Few surfaces are as mixed as this one. The face to be covered is a run of helices and loops in which greasy patches, an exposed aromatic ring and some very small residues sit among arginines and glutamates. A binder has to bury the oily parts without stranding polar groups, and must place its own charges so that they meet opposite ones. The target is the C-terminal domain of FliG from Marispirochaeta, part of the switch that sets the direction of the bacterial flagellar motor.

Target sequence: MTRKSPFPERELARLLMALPRIEIQNRLLKVSDRELALAMLNLDENERSGIYAAVSPEKIRRLREELSMLRRLRLHREDYLTALARVISVLEGRPYTEVLRSYIRPRGRRPG

The binder is a 74-residue helical miniprotein, numbered like the target along its own chain.

Starting binder sequence: SEEEDEALAEQAEEIMRSIAERVGLNGDEFLKFLKSLPDEEKAAVTRNFLASDEVTPEERAVLEAYLERVEARI

Folding the sequences together gives this model.
């Protein structure tokens, strides 16, 4: 029995195992290769295979190039979490703003 | 026949393993994941591969035959 995780990367992994490949493929059309590669950064190989099996070989090649480039960049955590929220949003069918509020809090807007 | 279906499945799986390696994946890990899928999911993966320019004409013929057999079982 799978419990819903408070960590967004674990929620993504759960969705990749729960949804059929065709649904994942269709929903991922709404996100860019860069957003998807960012969302994949903390997935293990088996979890990443859930995406690779849902997309074309050409997209796999592009995603691997994006991942290679991202490893050379000094990534901002907010960029990672934003991309992760967008991917979760399209996979769950929930509005992006609801997903963002669940995992990402604006910096400096809530003093004290 | 059942033996022909098994041979076709093995051939199709090896083709998809090979394509996965050509695009930079670990083919064995990808194949392990593919084998874990039910037929409906295997059909979806096969369709994604058939839509690709990475597939040679000879590979395409095998994958198309495989897809027809998988879809007949669903």

On the target, Y52, A53, P57 and I60 supply most of the nonpolar surface, S49 and G50 leave room beside them, R21, R61 and R64 carry positive charge, and E45 and E58 carry negative charge. The starting binder laid F30 and F33 of its second helix over the region around Y52, S49 and A53, while I19 and V23 of its first helix covered P57 and its neighbors. Every structure here is a computed model, and each verdict on binding comes from scoring those models, not from an experiment.

The first mutant carried E29→P, early in the binder's helix 2. E29 had sat close to the target's E45, two negative charges facing each other. The mutant came out ahead in the prediction and became the parent. P29 now rested against E45, and the binder's F33 gained contact with the target's R21. Removing the like-charge repulsion is the probable reason.

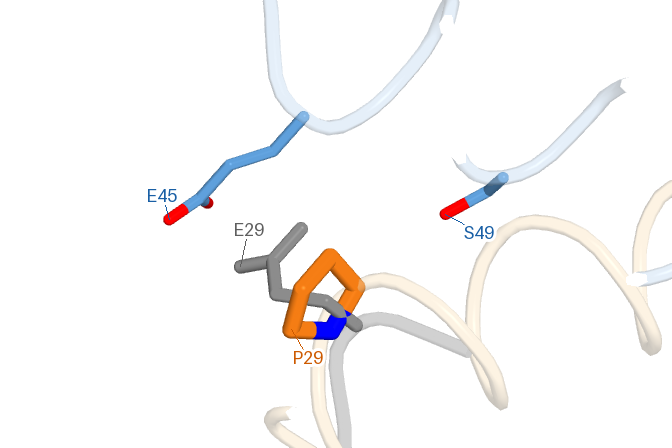
E29→P in close-up, with the old side chain gray, the new one orange, and the target's E45 and S49 blue. Only one of the repeated predictions is pictured each time, with dashes for its possible hydrogen bonds; the text goes by what most predictions agree on, which may be fewer bonds.

Next came V23→I, near the end of helix 1, where V23 touched the target's P57, I60 and R61. Computed binding went down, so the parent was kept. I23 still reached all three residues, but the binder's I19 lost its contact with P57. The larger side chain may have crowded its neighbor, though so small a change in contacts explains the result only loosely.

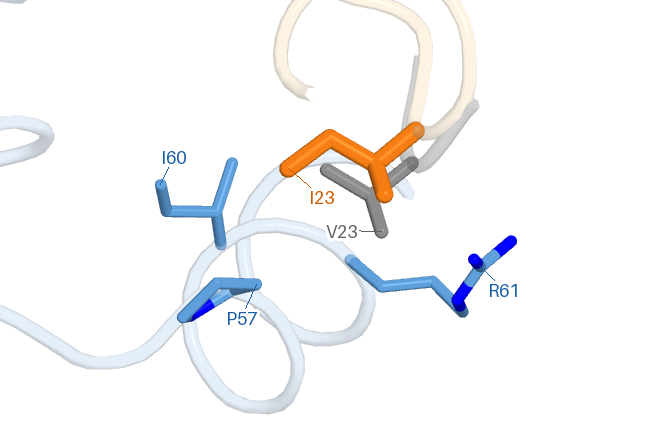
V23→I in close-up, with the target's P57, I60 and R61.

The substitution A44→Q fell on helix 3, where the alanine had only grazed the target's I22. This mutant was superior by the score and replaced the parent. Q44 lay along R21 and I22 of the target and formed a hydrogen bond to its Q25, while the binder's F33 gave up its contact with R21. A longer, polar side chain probably suited this spot because it could reach a polar partner that alanine could not.

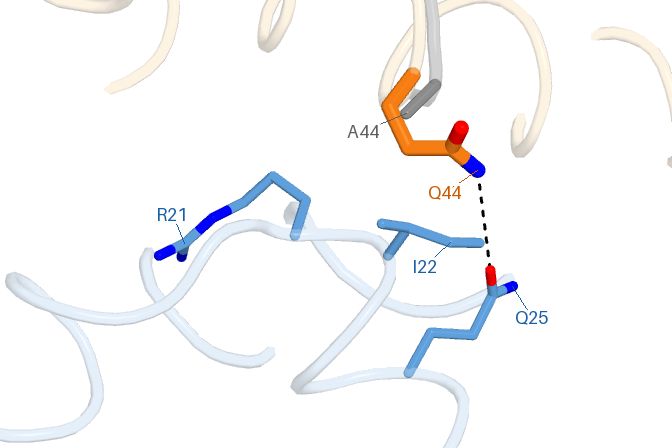
A44→Q in close-up, with the target's R21, I22 and Q25.

Also on helix 3, E41→N replaced a residue with several roles: E41 touched the target's P20 and R21, made a salt bridge with R21, and hydrogen-bonded to that arginine's backbone. The mutant scored below the parent and was set aside. N41 kept the backbone hydrogen bond and some contact with R21, but the salt bridge and the contact with P20 were gone. Asparagine has no charge to offer an arginine, which likely accounts for the loss.

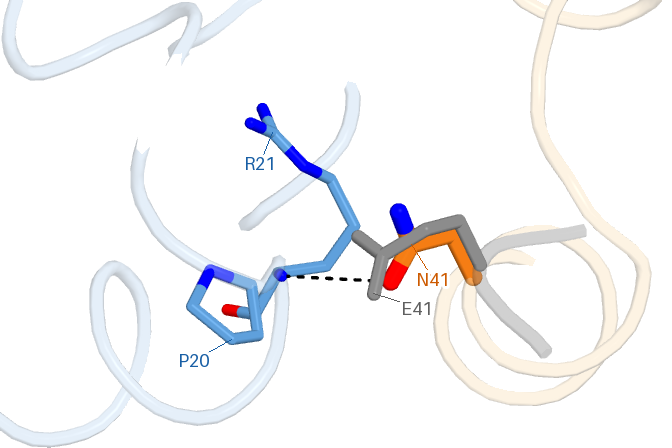
E41→N in close-up, with the target's P20 and R21.

A61→E placed a charge on helix 4, at a position with no steady contact to the target. The score was essentially unchanged, and the parent stayed. E61 found no lasting partner either, as one would expect of a residue facing away from the interface.

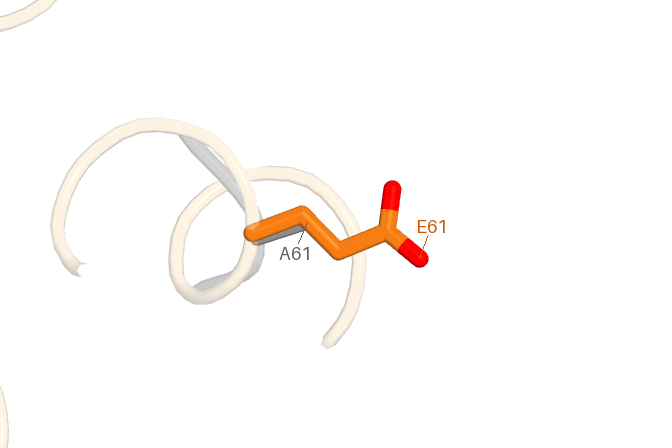
A61→E in close-up, with no target residue near enough to be drawn.

In the loop after helix 1, L25→Y exchanged one large side chain for a larger, aromatic one. L25 had covered the target's Y52, I60 and R64. The mutant was far inferior by the score and was dropped. The model no longer settled on a dependable placement, so it offers no new contacts to interpret. The ring may simply have been too big for the space.

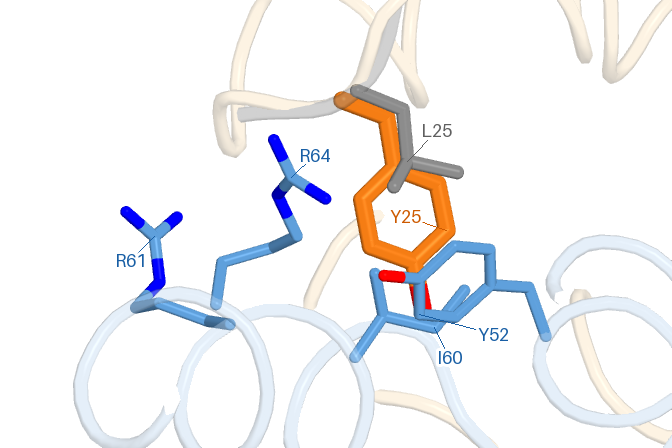
L25→Y laid onto the earlier design's pose, with the target's Y52, I60, R61 and R64.

I19→V trimmed a helix 1 residue that rested on the target's P57. Predicted binding was about level with the parent, which was retained. V19 still met P57, and the binder's F33 touched R21 again. Both side chains are branched and nonpolar, so the near tie is unsurprising.

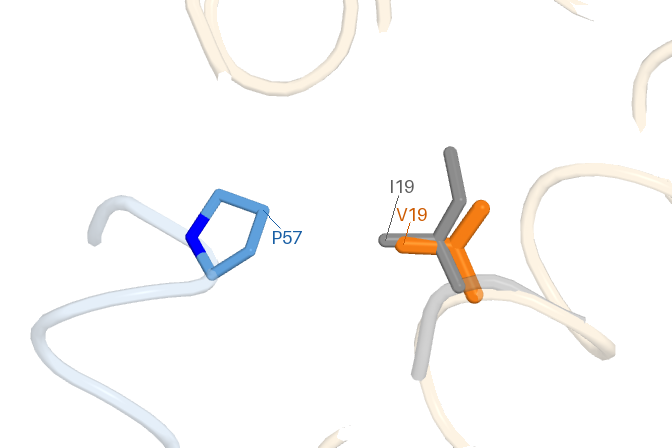
I19→V in close-up, with the target's P57.

Attention then moved to the middle of helix 2 with F33→L. The phenylalanine reached the target's M17, S49, G50 and A53. This mutant came out behind in the prediction, and the parent stood. L33 held on to S49 alone. The binder's P29 picked up N46 and its L37 picked up R21, while Q44 lost R21. Leucine lacks the broad, flat ring, and the new contacts evidently did not make up for it.

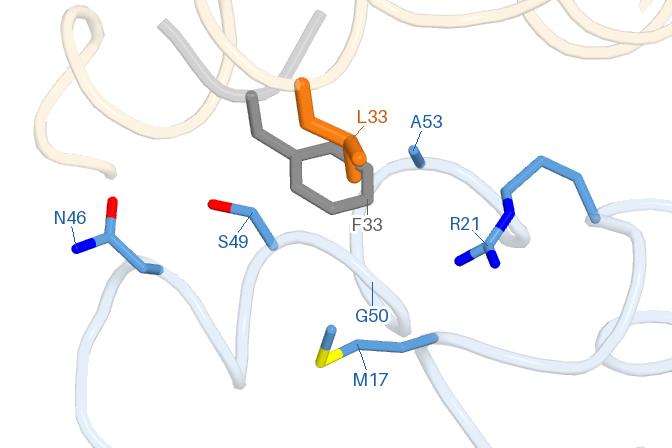
F33→L in close-up, with the target's M17, R21, N46, S49, G50 and A53.

The double mutant V23→Y/F33→R changed both helices at once, altering the residue over P57, I60 and R61 as well as the one over M17, S49, G50 and A53. It scored far below the parent and was not carried forward. No trustworthy placement emerged for either new side chain. An arginine where a phenylalanine had been buried, not far from the target's R21, could be costly, but the pair cannot show which substitution did the harm.

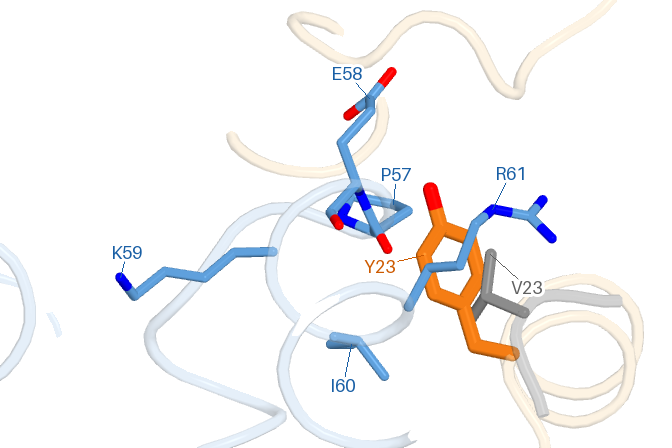
V23→Y laid onto the earlier design's pose, with the target's P57, E58, K59, I60 and R61.

F33→Y was a gentler test of the same helix 2 position, adding only a hydroxyl to the ring that lay over M17, S49, G50 and A53. Even so, computed binding went down sharply, and the parent remained. Y33 kept S49, G50 and A53 and even gained a hydrogen bond to the target's R21, but lost M17. The added polar group may have been unwelcome there, although the contacts do not explain so large a drop.

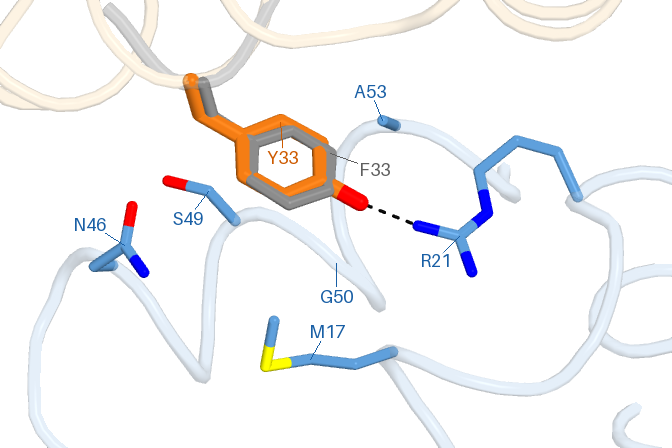
F33→Y in close-up, with the target's M17, R21, N46, S49, G50 and A53.

On helix 3, N48→E put a negative charge in place of a neutral amide. N48 touched the target's V55 in the parent, and in the starting model it had also hydrogen-bonded to Q25 and to the backbone of A54. The mutant was far inferior by the score, and the parent was kept. The predicted docking became unreliable, leaving no contacts to read. A full charge among neutral neighbors is a plausible cause.

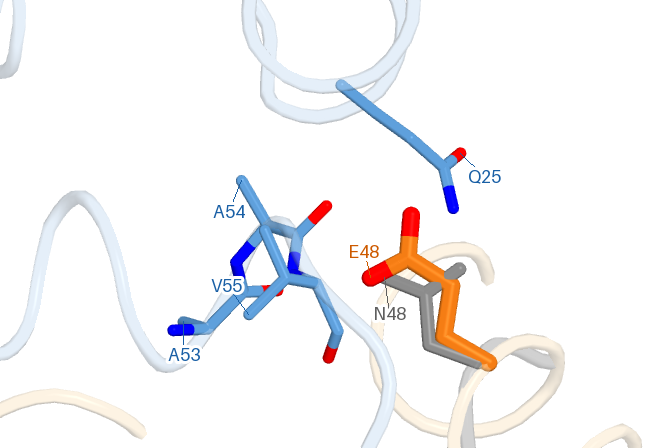
N48→E laid onto the earlier design's pose, with the target's Q25, A53, A54 and V55.

F33→N/N48→L swapped polarity at two positions: the ring over M17, S49, G50 and A53 became a short amide, and the amide beside V55 became an oily side chain. The result fell far behind in the prediction, and the parent again stayed. Neither new residue was placed with any confidence. Asparagine is a poor stand-in for a buried ring, and leucine cannot hydrogen-bond through its side chain, but their effects cannot be separated.

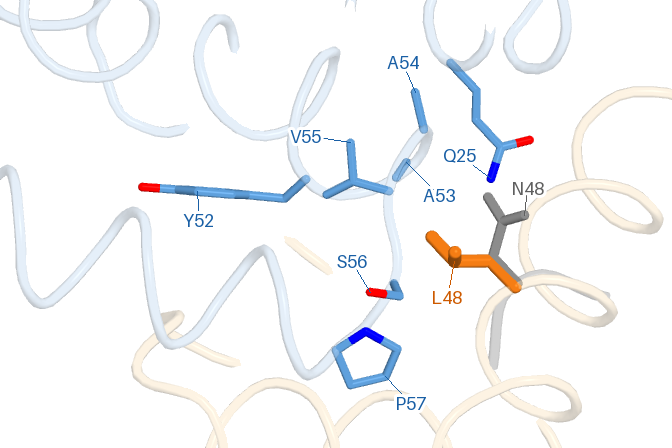
N48→L laid onto the earlier design's pose, with the target's Q25, Y52, A53, A54, V55, S56 and P57.

D53→W changed the loop after helix 3. D53 made a backbone hydrogen bond to the target's E58, yet its acidic side chain sat near that same glutamate. The mutant scored much the same as the parent, which was retained. W53 covered P57 and I60, and the binder's F30 gained S49. In exchange, the hydrogen bond to E58 disappeared, I19 lost P57, and V23 lost both P57 and I60. The large ring seems to have traded one set of nonpolar contacts for another.

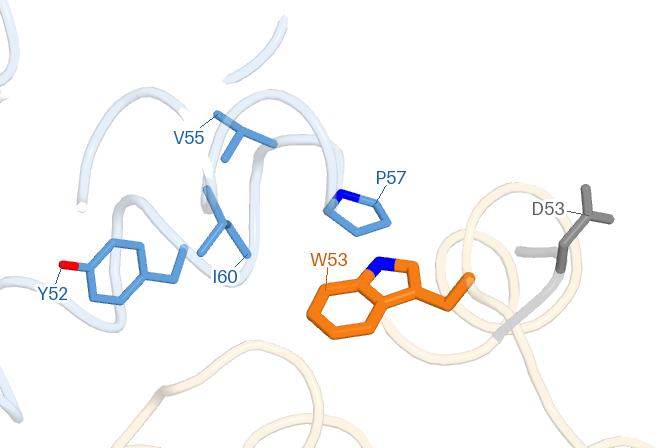
D53→W, with the old binder laid onto the new pose, and the target's Y52, V55, P57 and I60.

D53→H tried a smaller ring at the same loop position, again replacing the acid near E58. Predicted binding barely moved, and the parent stood. H53 preserved the backbone hydrogen bond to E58, and its side chain added no contact. Relieving the like charge was apparently not enough to shift the score here.

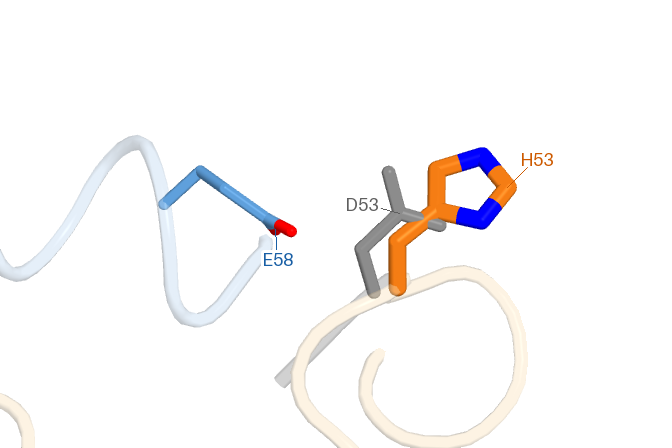
D53→H in close-up, with the target's E58.

L25→A/D53→K altered both loops together. L25 covered the target's Y52, I60 and R64, while D53 kept its backbone hydrogen bond and its awkward charge near E58. The pair scored above the parent and took its place. A25 touched only Y52, and K53 retained the backbone hydrogen bond to E58. Elsewhere on the binder, N26 reached E45, P29 reached N46, and F30 formed a backbone hydrogen bond to S49. The smaller residue may have let the binder sit closer, and lysine's charge is better matched to E58, but the gain belongs to the pair and cannot be divided.

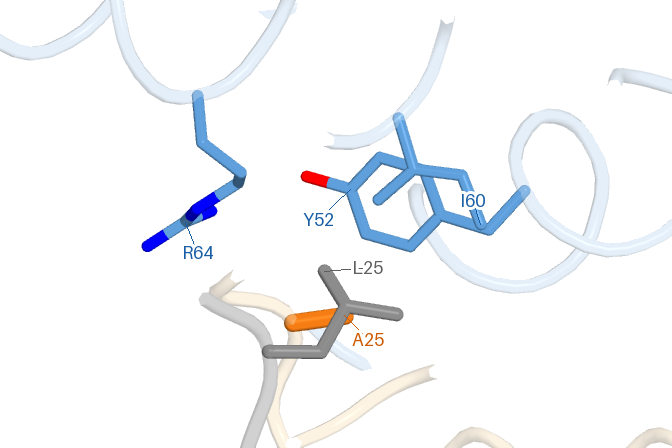
L25→A in close-up, with the target's Y52, I60 and R64.

N26→R placed a positive charge in the loop beside the target's E45, which N26 already touched. The score held steady, so the parent was kept. R26 still lay against E45, but no salt bridge appeared in the model, which may be why the added charge brought no benefit.

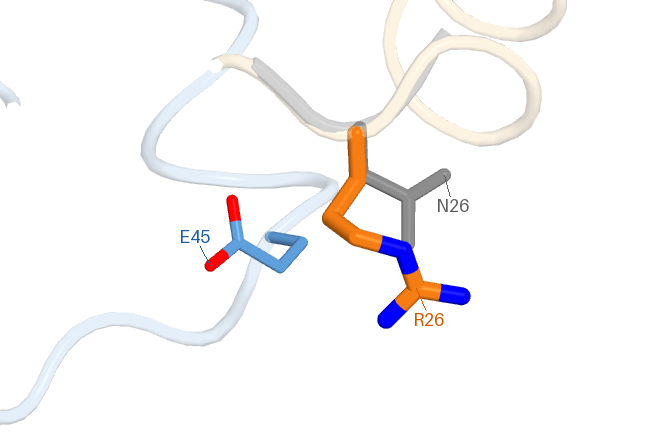
N26→R in close-up, with the target's E45.

A25→D returned to the loop residue resting on the target's Y52 and gave it a negative charge. Computed binding dropped steeply, and the parent was left unchanged. The model lost its dependable docking, so no new contacts can be described. A charged group set against an aromatic ring is the likely difficulty.

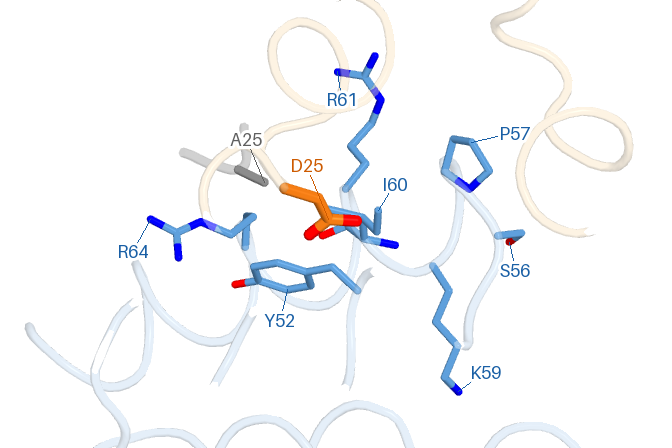
A25→D laid onto the earlier design's pose, with the target's Y52, S56, P57, K59, I60, R61 and R64.

The best design overall was therefore the parent carrying E29→P, A44→Q, L25→A and D53→K, and it scored far above the starting binder.

Final binder sequence: SEEEDEALAEQAEEIMRSIAERVGANGDPFLKFLKSLPDEEKAQVTRNFLASKEVTPEERAVLEAYLERVEARI

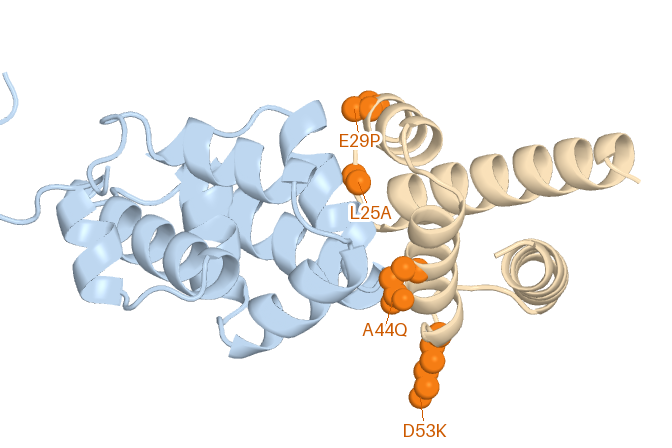
The whole final complex, with the target pale blue, the binder pale orange, and the side chains that differ from the start as orange spheres.

What the predictions favor on this target is a nonpolar core with well-matched polar groups around it. Position 33 of the binder matters most clearly: it wants phenylalanine over S49, G50 and A53, since leucine was worse and tyrosine much worse. Position 23 favors valine over isoleucine, and position 19 accepts either of the two. Position 25 wants something small and nonpolar against Y52; tyrosine and aspartate both failed badly there, though alanine's own benefit was never separated from that of K53. Around this core, position 41 needs an acid for R21, position 44 a glutamine that reaches Q25, and position 48 its asparagine, with glutamate clearly disfavored. Position 29 should not carry a negative charge toward E45. Position 53 is forgiving, and lysine there is supported only as part of a pair. The features to avoid are bulk in the loop at 25, charge or extra polarity where the binder meets the nonpolar surface, and acids facing the target's glutamates.